User: The target is a bacterial putative nitroreductase TM1586 domain-containing protein: MFRFVAASDKRKPWHELFYLNDIDTFLNKENSGSFDTPLECVRIAPSASNKQPWRIIKDKDQNAFHFYLKRTPGYENIVKDIKLQNVDIGIAMCHFELMARELGLKGDWNVNDPHIKSGGMEYIVSWT
The starting minibinder is: MEREERARRLEEELSGLSDEVREKLAEAVEEADDDDPEVFFKAAEEAKKLYKRELKEKGLEVFS

Modelled complex:
């Protein structure tokens, strides 16, 4: 119901954060299946300076969600900023997992880089 | 309570959790090696611990 509640929010829209199969196709809430709410929980998550560095690609063929880190220019060269972005990804993972488990959705985290078109973003982990 | 209603409440509470949690997390993983992919799992695990405490204080006990 409130997928657009964030129009007044300080968070990025779905099409900037979530993709289908690769970065060329937007994932919308209607096409995310049972994981629409876990993804919304990621979108609303707090982050350092509200940079929202998480990007997620839903891989329809693997039935997986691949988490990526898009670093803000200027952040990648400062150790403190690297740690903050790493924390941000952990929070995104936490929001996704807590909601997925609450809904009884199956899966877990695994590191298995799919090597798909990701626009140079840093692959982090997948939920499979 | 329907699972859908529980999920809606959890989403609402997660949207209200603050920068305080993020700051505590930064302290908790301060010594982690940023080049080790385990840093993300460590951050996620610490976040779950903190969020479970915060959510329980707000009357919502979650399981992972």
């Amino acid at each position: 119901m409130f997928r657009f509640v964030a129009a007044s929010d300080k968070r990025k829209p779905w099409h900037e954060l979530f993709y289908l199969n690769d970065i060329d196709t937007f994932l919308n809430k209607e096409n995310s299946g049972s994981f629409d709410t876990p993804l919304e929980c990621v979108r609303i998550a707090p982050s350092a300076s509200n940079k929202q560095p998480w990007r997620i690609i839903k891989d329809k063929d693997q039935n997986a969600f691949h988490f990526y880190l898009k670093r803000t220019p200027g952040y990648e060269n400062i150790v403190k900023d690297i740690k903050l972005q790493n924390v941000d990804i952990g929070i995104a993972m936490c929001h996704f997992e807590l909601m997925a488990r609450e809904l009884g959705l199956k899966g877990d985290w695994n590191v298995n880089d799919p090597h798909i078109k990701s626009g140079g973003m840093e692959y982090i982990v997948s939920w499979t | 309570m329907e699972r859908e209603e529980r999920a809606r409440r959890l989403e609402e509470e997660l949207s209200g959790l603050s920068d305080e949690v993020r700051e505590k997390l930064a302290e908790a993983v301060e010594e982690a090696d940023d080049d080790d992919p385990e840093v993300f799992f460590k951050a996620a695990e610490e976040a779950k611990k903190l969020y479970k405490r915060e959510l329980k204080e707000k009357g919502l006990e979650v399981f992972s």
Where do they meet?

Model: Two binder helices and their connecting loop cover a mostly helical site. The target offers nonpolar side chains such as Ile91, Met93, Cys94 and Met99, along with polar ones including Lys83, Asp88, His95, Glu97 and Glu102. All structures and outcomes here are computed, with mutants judged by a predicted interface score rather than by experiment.

User: What does D34A/F63K do to the starting design?

Model: Predicted binding is about the same. In the binder's connecting loop, Asp34 forms a salt bridge with target Lys83 and a hydrogen bond with Asn86. Alanine loses the bridge but bonds to Asn86 through its backbone. Position 63, in the binder's tail, only grazes the target with either side chain. Neither mutation is kept.

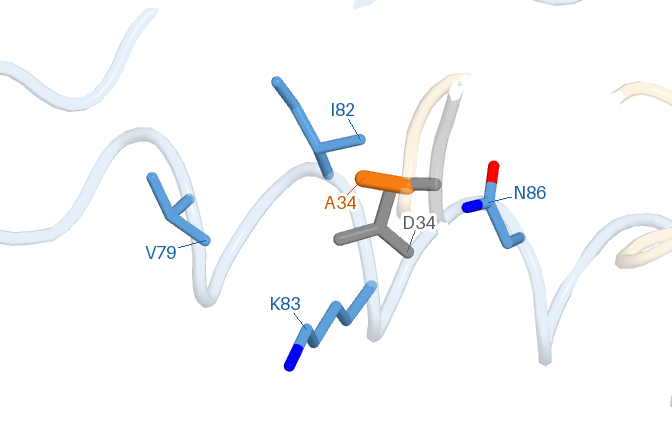
D34A is shown near target Val79, Ile82, Lys83 and Asn86, with the old side chain gray, the new one orange and target residues blue. Here and below, any dashes link polar atoms that lie close in one sampled model; the text follows the consensus of the predictions, so the two can differ.

User: And R3Q?

Model: It ties with the start and is set aside. Arg3, early in the binder's first helix, rests against target Leu103 and hydrogen-bonds to its backbone. Glutamine does both and also bonds to the backbone of target Glu102, so a positive charge seems unnecessary here.

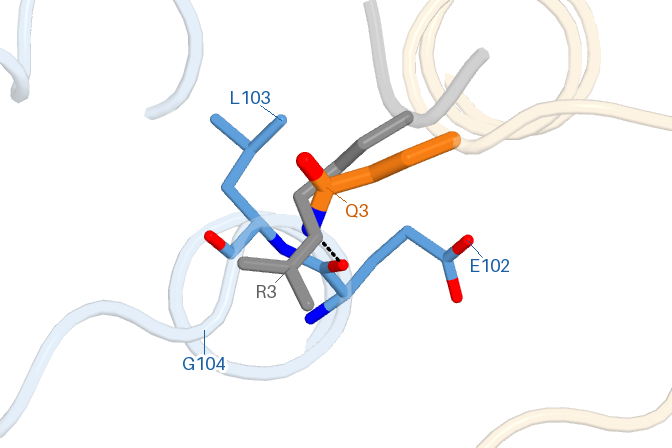
R3Q is shown beside target Glu102, Leu103 and Gly104.

User: How does L25N/Y51A fare?

Model: This mutant is inferior by the score, so the start stays. In the binder's first helix, Leu25 contacts target Val87 and Ile91, while polar asparagine retains only Val87. In its second helix, Tyr51 lies against target Cys94, His95 and Leu98 and hydrogen-bonds to His95; alanine gives up nearly all of that. Either loss of packing could be responsible.

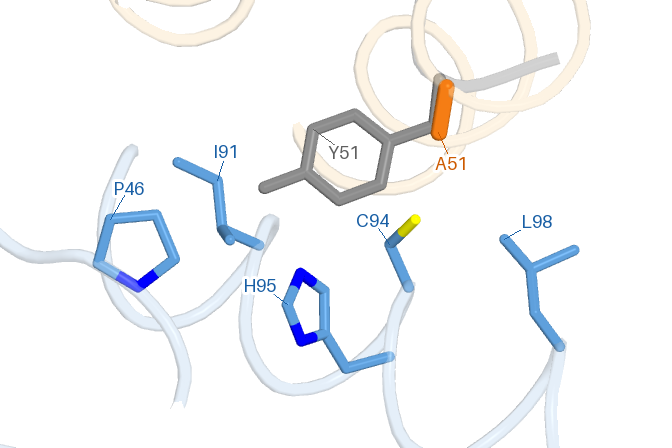
Y51A is shown with target Pro46, Ile91, Cys94, His95 and Leu98.

User: What about L25V?

Model: Predicted binding is stronger, making this the best design so far and the basis for what follows. Valine is smaller than leucine and only brushes target Val87 and Ile91. Meanwhile, binder Ser18 and Arg22 gain contact with target Pro46, and a few other contacts lapse. A shorter, still nonpolar side chain may let the first helix settle differently, though its own contacts do not explain the gain.

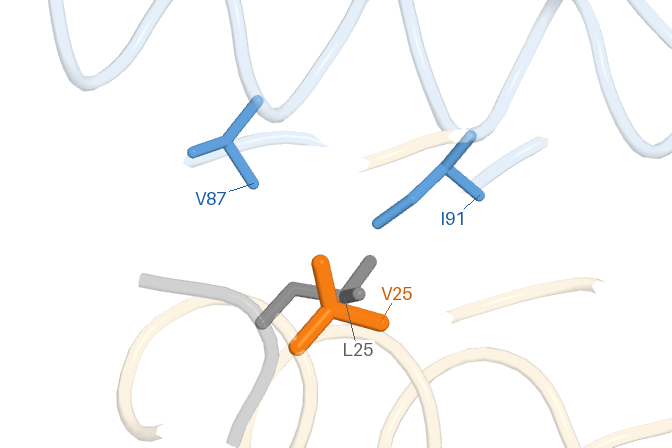
L25V is shown opposite target Val87 and Ile91.

User: On that background, what does E30P/F63Y do?

Model: It weakens predicted binding and is dropped. The backbone of binder Glu30 hydrogen-bonds to target Lys83. With proline that bond disappears, as do the links from binder Ala32 and Asp34 to the same lysine. In the tail, Phe63 now lies on target Glu97 and Leu98, whereas tyrosine moves to Arg101. Proline's rigidity may reshape the connecting loop, but the two mutations cannot be separated.

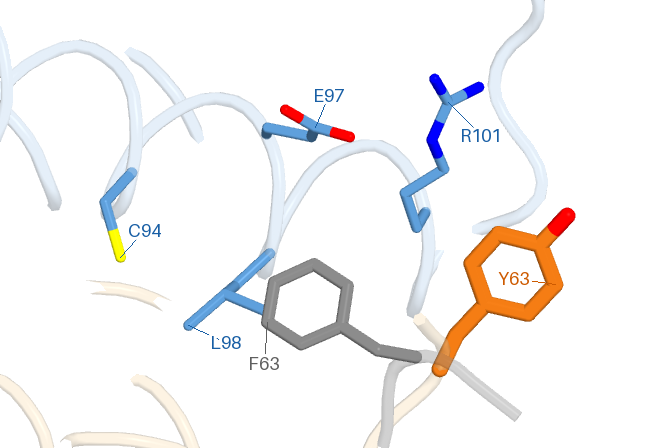
F63Y is shown near target Cys94, Glu97, Leu98 and Arg101.

User: What happens with R8D/F63Q?

Model: The score hardly moves, and neither mutation is adopted. Position 8 in the binder's first helix makes no lasting target contact with either charge. Glutamine at 63 gives up the ring's packing against target Glu97 and Leu98, while binder Lys48 picks up Leu98, perhaps compensating.

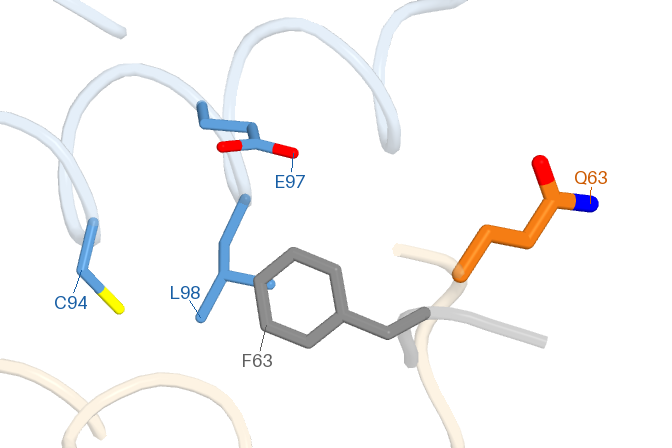
F63Q is shown with target Cys94, Glu97 and Leu98.

User: And E11I/E12I?

Model: By the score, it is inferior to the best design so far. Glu11, in the binder's first helix, touches target Cys41 and sits near the like-charged Glu40. Isoleucine removes that apparent repulsion and contacts both, while binder position 12 loses only a glancing contact with target Phe4. These local changes do not explain the decline, although some contacts of the binder's loop and tail also disappear.

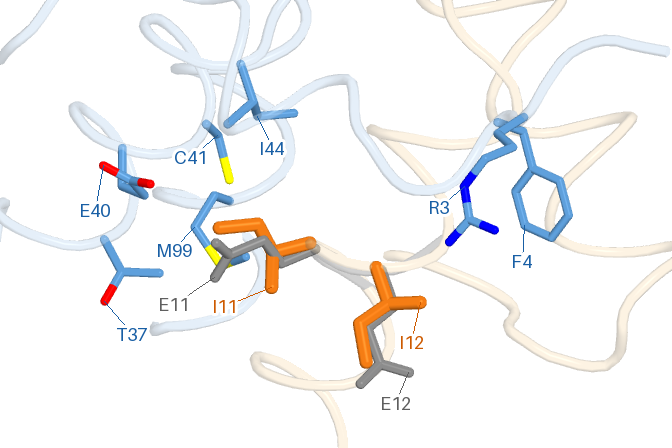
E11I/E12I is shown near target Phe4, Thr37, Glu40, Cys41, Ile44 and Met99.

User: How about E11P/E31P?

Model: Predicted binding is essentially unchanged, so the pair is left behind. Binder Pro11 contacts target Cys41 and Met99, without glutamate's charge near Glu40. In the loop, Pro31 skims target Lys83, where Glu31 has no stable contact. Proline usually strains a helix, but no net cost appears here.

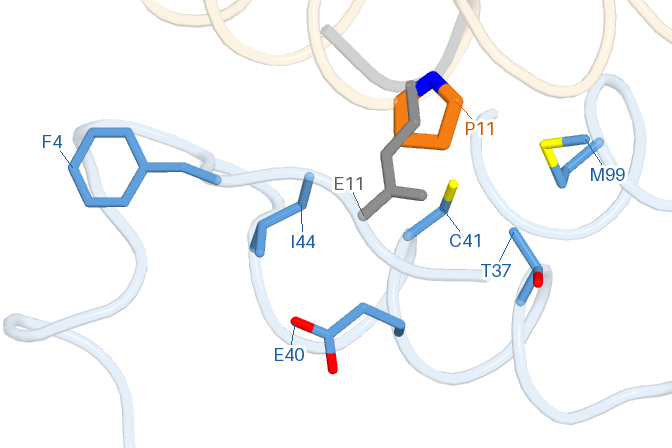
E11P is shown with target Glu40, Cys41, Ile44 and Met99 among its neighbours.

User: What does D33E change?

Model: The mutant is level with the best design so far, which stays. Asp33 in the binder's loop only grazes target Lys83, and the longer glutamate finds no steady partner, so there seems little to lose.

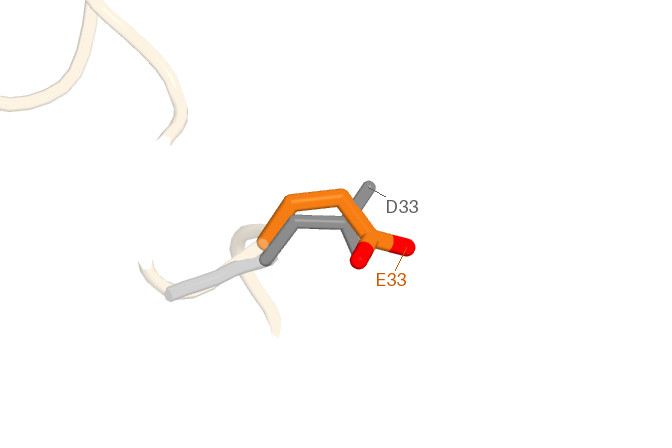
D33E is shown with no target residue near enough to be drawn.

User: And V29L/E30I?

Model: It scores about the same and is not retained. Position 29, ending the binder's first helix, lightly touches target Val87 and Lys83 as valine or leucine. Binder Ile30 keeps Glu30's hydrogen bond to Lys83. Because that bond uses the backbone, it can plausibly survive a very different side chain.

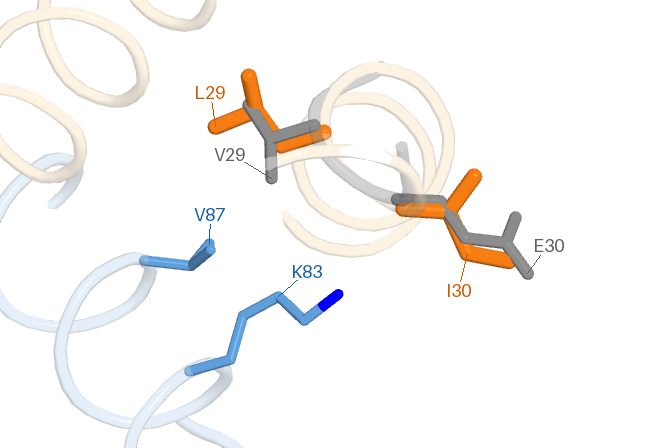
V29L/E30I is shown beside target Lys83 and Val87.

User: What comes of F41L/A43Y?

Model: There is no clear change in predicted binding, and neither is kept. In the binder's second helix, Phe41 contacts target Met93, Val111 and Val125, while leucine contacts Trp109 instead. Tyr43 preserves alanine's contact with target Val87, adds Asn86 and hydrogen-bonds to Lys83. A loss at one position may offset a gain at the other.

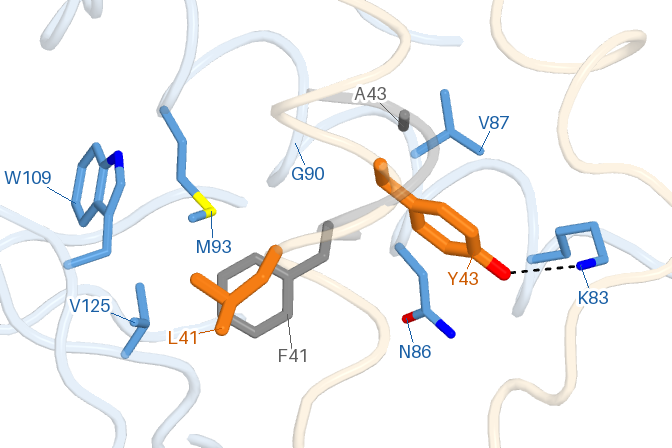
F41L/A43Y is shown among target Lys83, Asn86, Val87, Met93, Trp109 and Val125.

User: What about A47E?

Model: Predicted binding is far weaker, and the mutation is rejected. Ala47, in the binder's second helix, sits against target Cys94. Glutamate keeps that contact, adds target Ile91 and even hydrogen-bonds to its backbone. The likely trouble is a larger, charged group in a snug nonpolar spot, where shedding water costs more than the new contacts return.

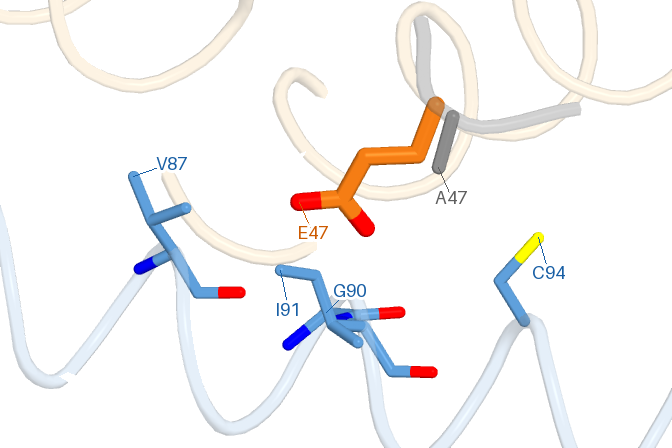
A47E is shown facing target Val87, Gly90, Ile91 and Cys94.

User: How does R3N compare?

Model: It is comparable by the score, so binder Arg3 stays. The short asparagine loses both the packing and the backbone hydrogen bond with target Leu103. That suggests this end of the first helix contributes little.

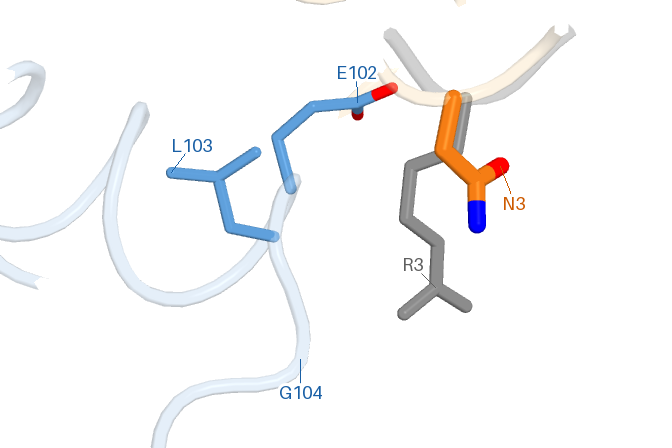
R3N is shown near target Glu102, Leu103 and Gly104.

User: And F63K alone?

Model: Predicted binding holds steady, leaving the best design so far in place. Lysine abandons the ring's contacts with target Glu97 and Leu98 and merely brushes Arg101. Target Leu98 also loses binder Val62 but gains Lys48. The tail's packing therefore looks dispensable.

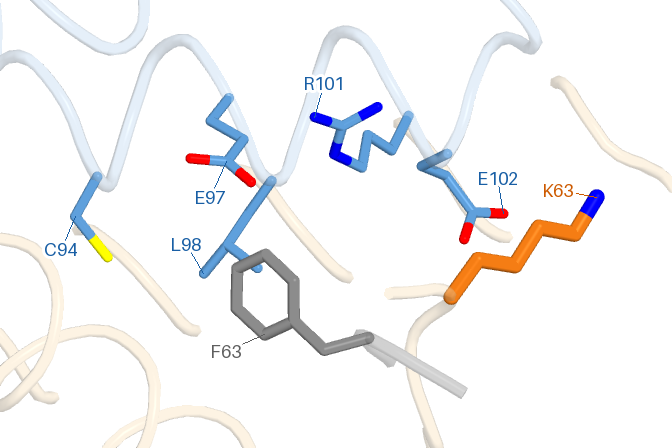
F63K is shown with target Cys94, Glu97, Leu98, Arg101 and Glu102.

User: What does F41W/Y51K do?

Model: The pair is inferior by the score and is discarded. Binder Trp41 keeps target Met93 and Val125, exchanging Val111 for Trp109. Binder Lys51 retains target Leu98 but loses tyrosine's contacts with Cys94 and His95, including the hydrogen bond. Both mutants lacking Tyr51 fall behind, which suggests the ring matters, although neither changes it alone.

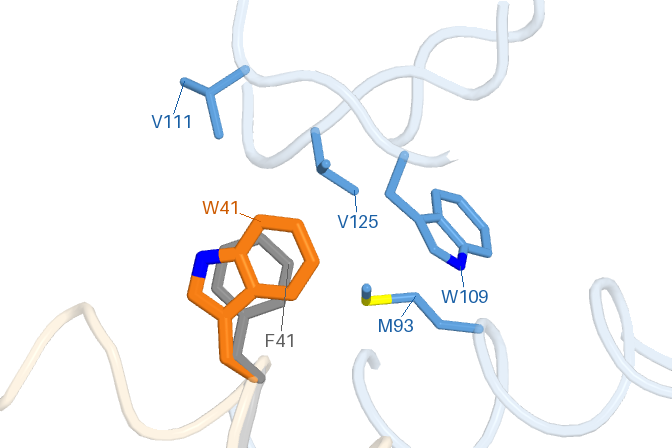
F41W is shown against target Met93, Trp109, Val111 and Val125.

User: How about D34Q/D36S?

Model: The score shows no real difference, and the binder keeps both loop aspartates. Gln34 trades the salt bridge to target Lys83 and contact with Val79 for packing on Lys83 and a hydrogen bond to Asn86. Ser36 loses a faint contact with Asn86. The backbone bonds from binder Glu30 and Ala32 to Lys83 also vanish, so the loop appears to have more than one workable arrangement.

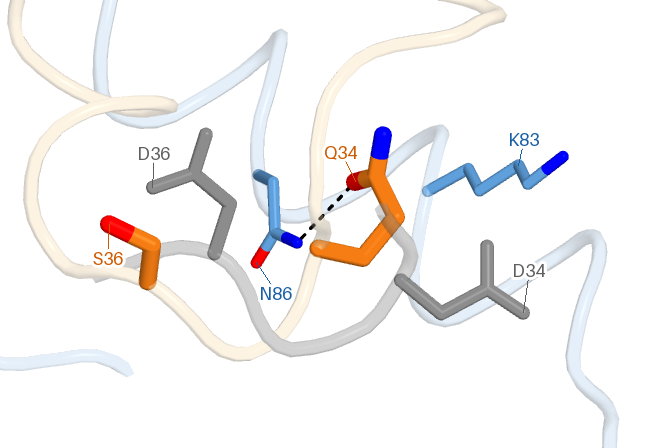
D34Q/D36S is shown near target Lys83 and Asn86, with the old binder laid onto the new pose.

User: What happens with E11A?

Model: Predicted binding is weaker, so binder Glu11 remains. Alanine removes the charge near target Glu40 but only just reaches Cys41, Ile44 and Met99. Lost packing on Cys41 may matter, since the tolerated proline preserves it. Yet the isoleucine pair preserves it too and still declines, so that explanation is at most partial.

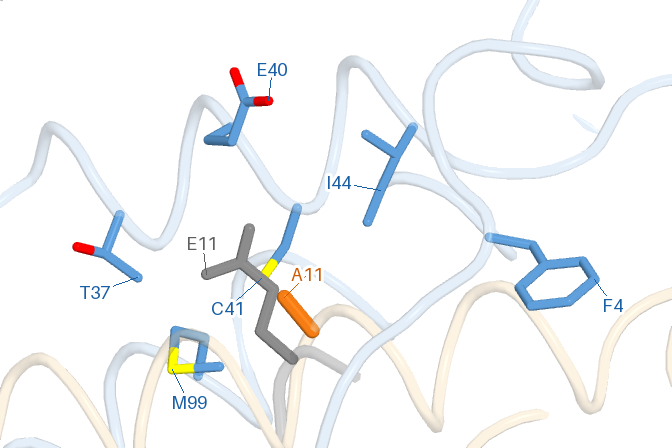
E11A is shown near target Phe4, Thr37, Glu40, Cys41, Ile44 and Met99.

User: And R8K/R22H?

Model: This mutant is superior by the score, and both mutations are kept. In the binder's first helix, position 8 still has no lasting target contact. His22 retains arginine's contacts with target Pro46, Ser47 and Ile91, adds Ala48 and hydrogen-bonds to Asp88. A compact polar ring seems to suit this junction of loop and helix, making R22H the likelier contributor, though it is not tested alone.

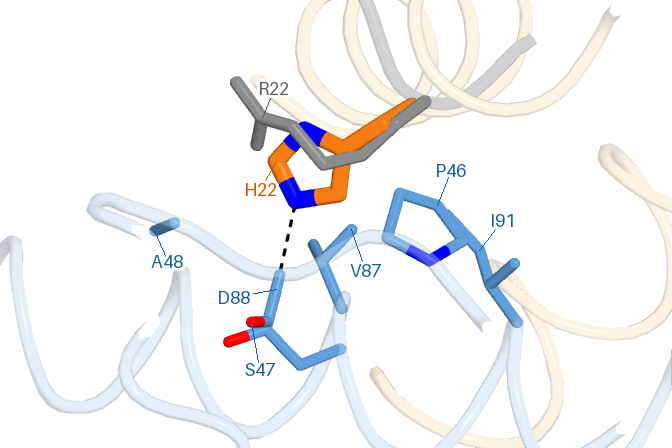
R22H is shown among target Pro46, Ser47, Ala48, Val87, Asp88 and Ile91.

User: Which design is best overall?

Model: R8K/R22H/L25V, whose predicted binding is far stronger than the start's and whose interface is modelled with confidence. Its sequence is: MEREERAKRLEEELSGLSDEVHEKVAEAVEEADDDDPEVFFKAAEEAKKLYKRELKEKGLEVFS

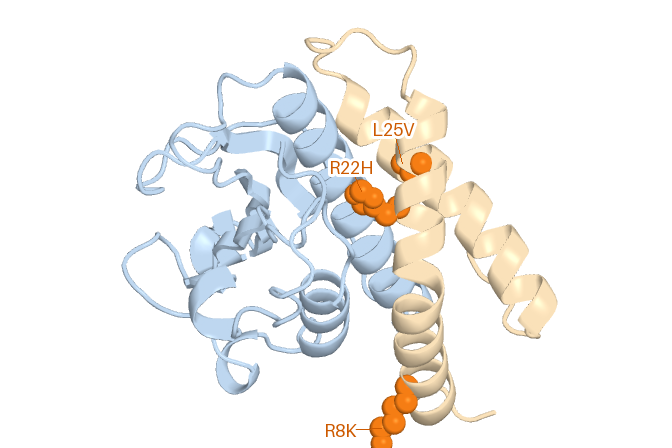
The whole final complex is shown with the target pale blue, the binder pale orange and the side chains changed by R8K/R22H/L25V as orange spheres.

User: What does this target want from a binder?

Model: The predictions favor compact side chains against the target helix running through Val87, Ile91 and Cys94. The clearest evidence is for valine over leucine at binder position 25 and alanine over glutamate at 47. With less certainty, because the mutations come in pairs, they favor rings that both pack and hydrogen-bond: binder His22 toward target Asp88, and Tyr51 toward target His95.

Binder Leu10, Leu14, Phe40, Phe41 and Ala44 supply further nonpolar packing, while Arg6 and Lys48 form salt bridges with target Glu102 and Glu97. Of these, only Phe41 is varied, so their importance is inferred from the structure. Binder positions 3, 33 and 63 tolerate the single substitutions tried.

Above all, the predictions argue against a larger, charged residue at binder position 47. They also favor keeping Tyr51 and caution with proline at 30. Glu11 is best left alone too: despite the like charge of target Glu40 nearby, none of its replacements strengthens predicted binding.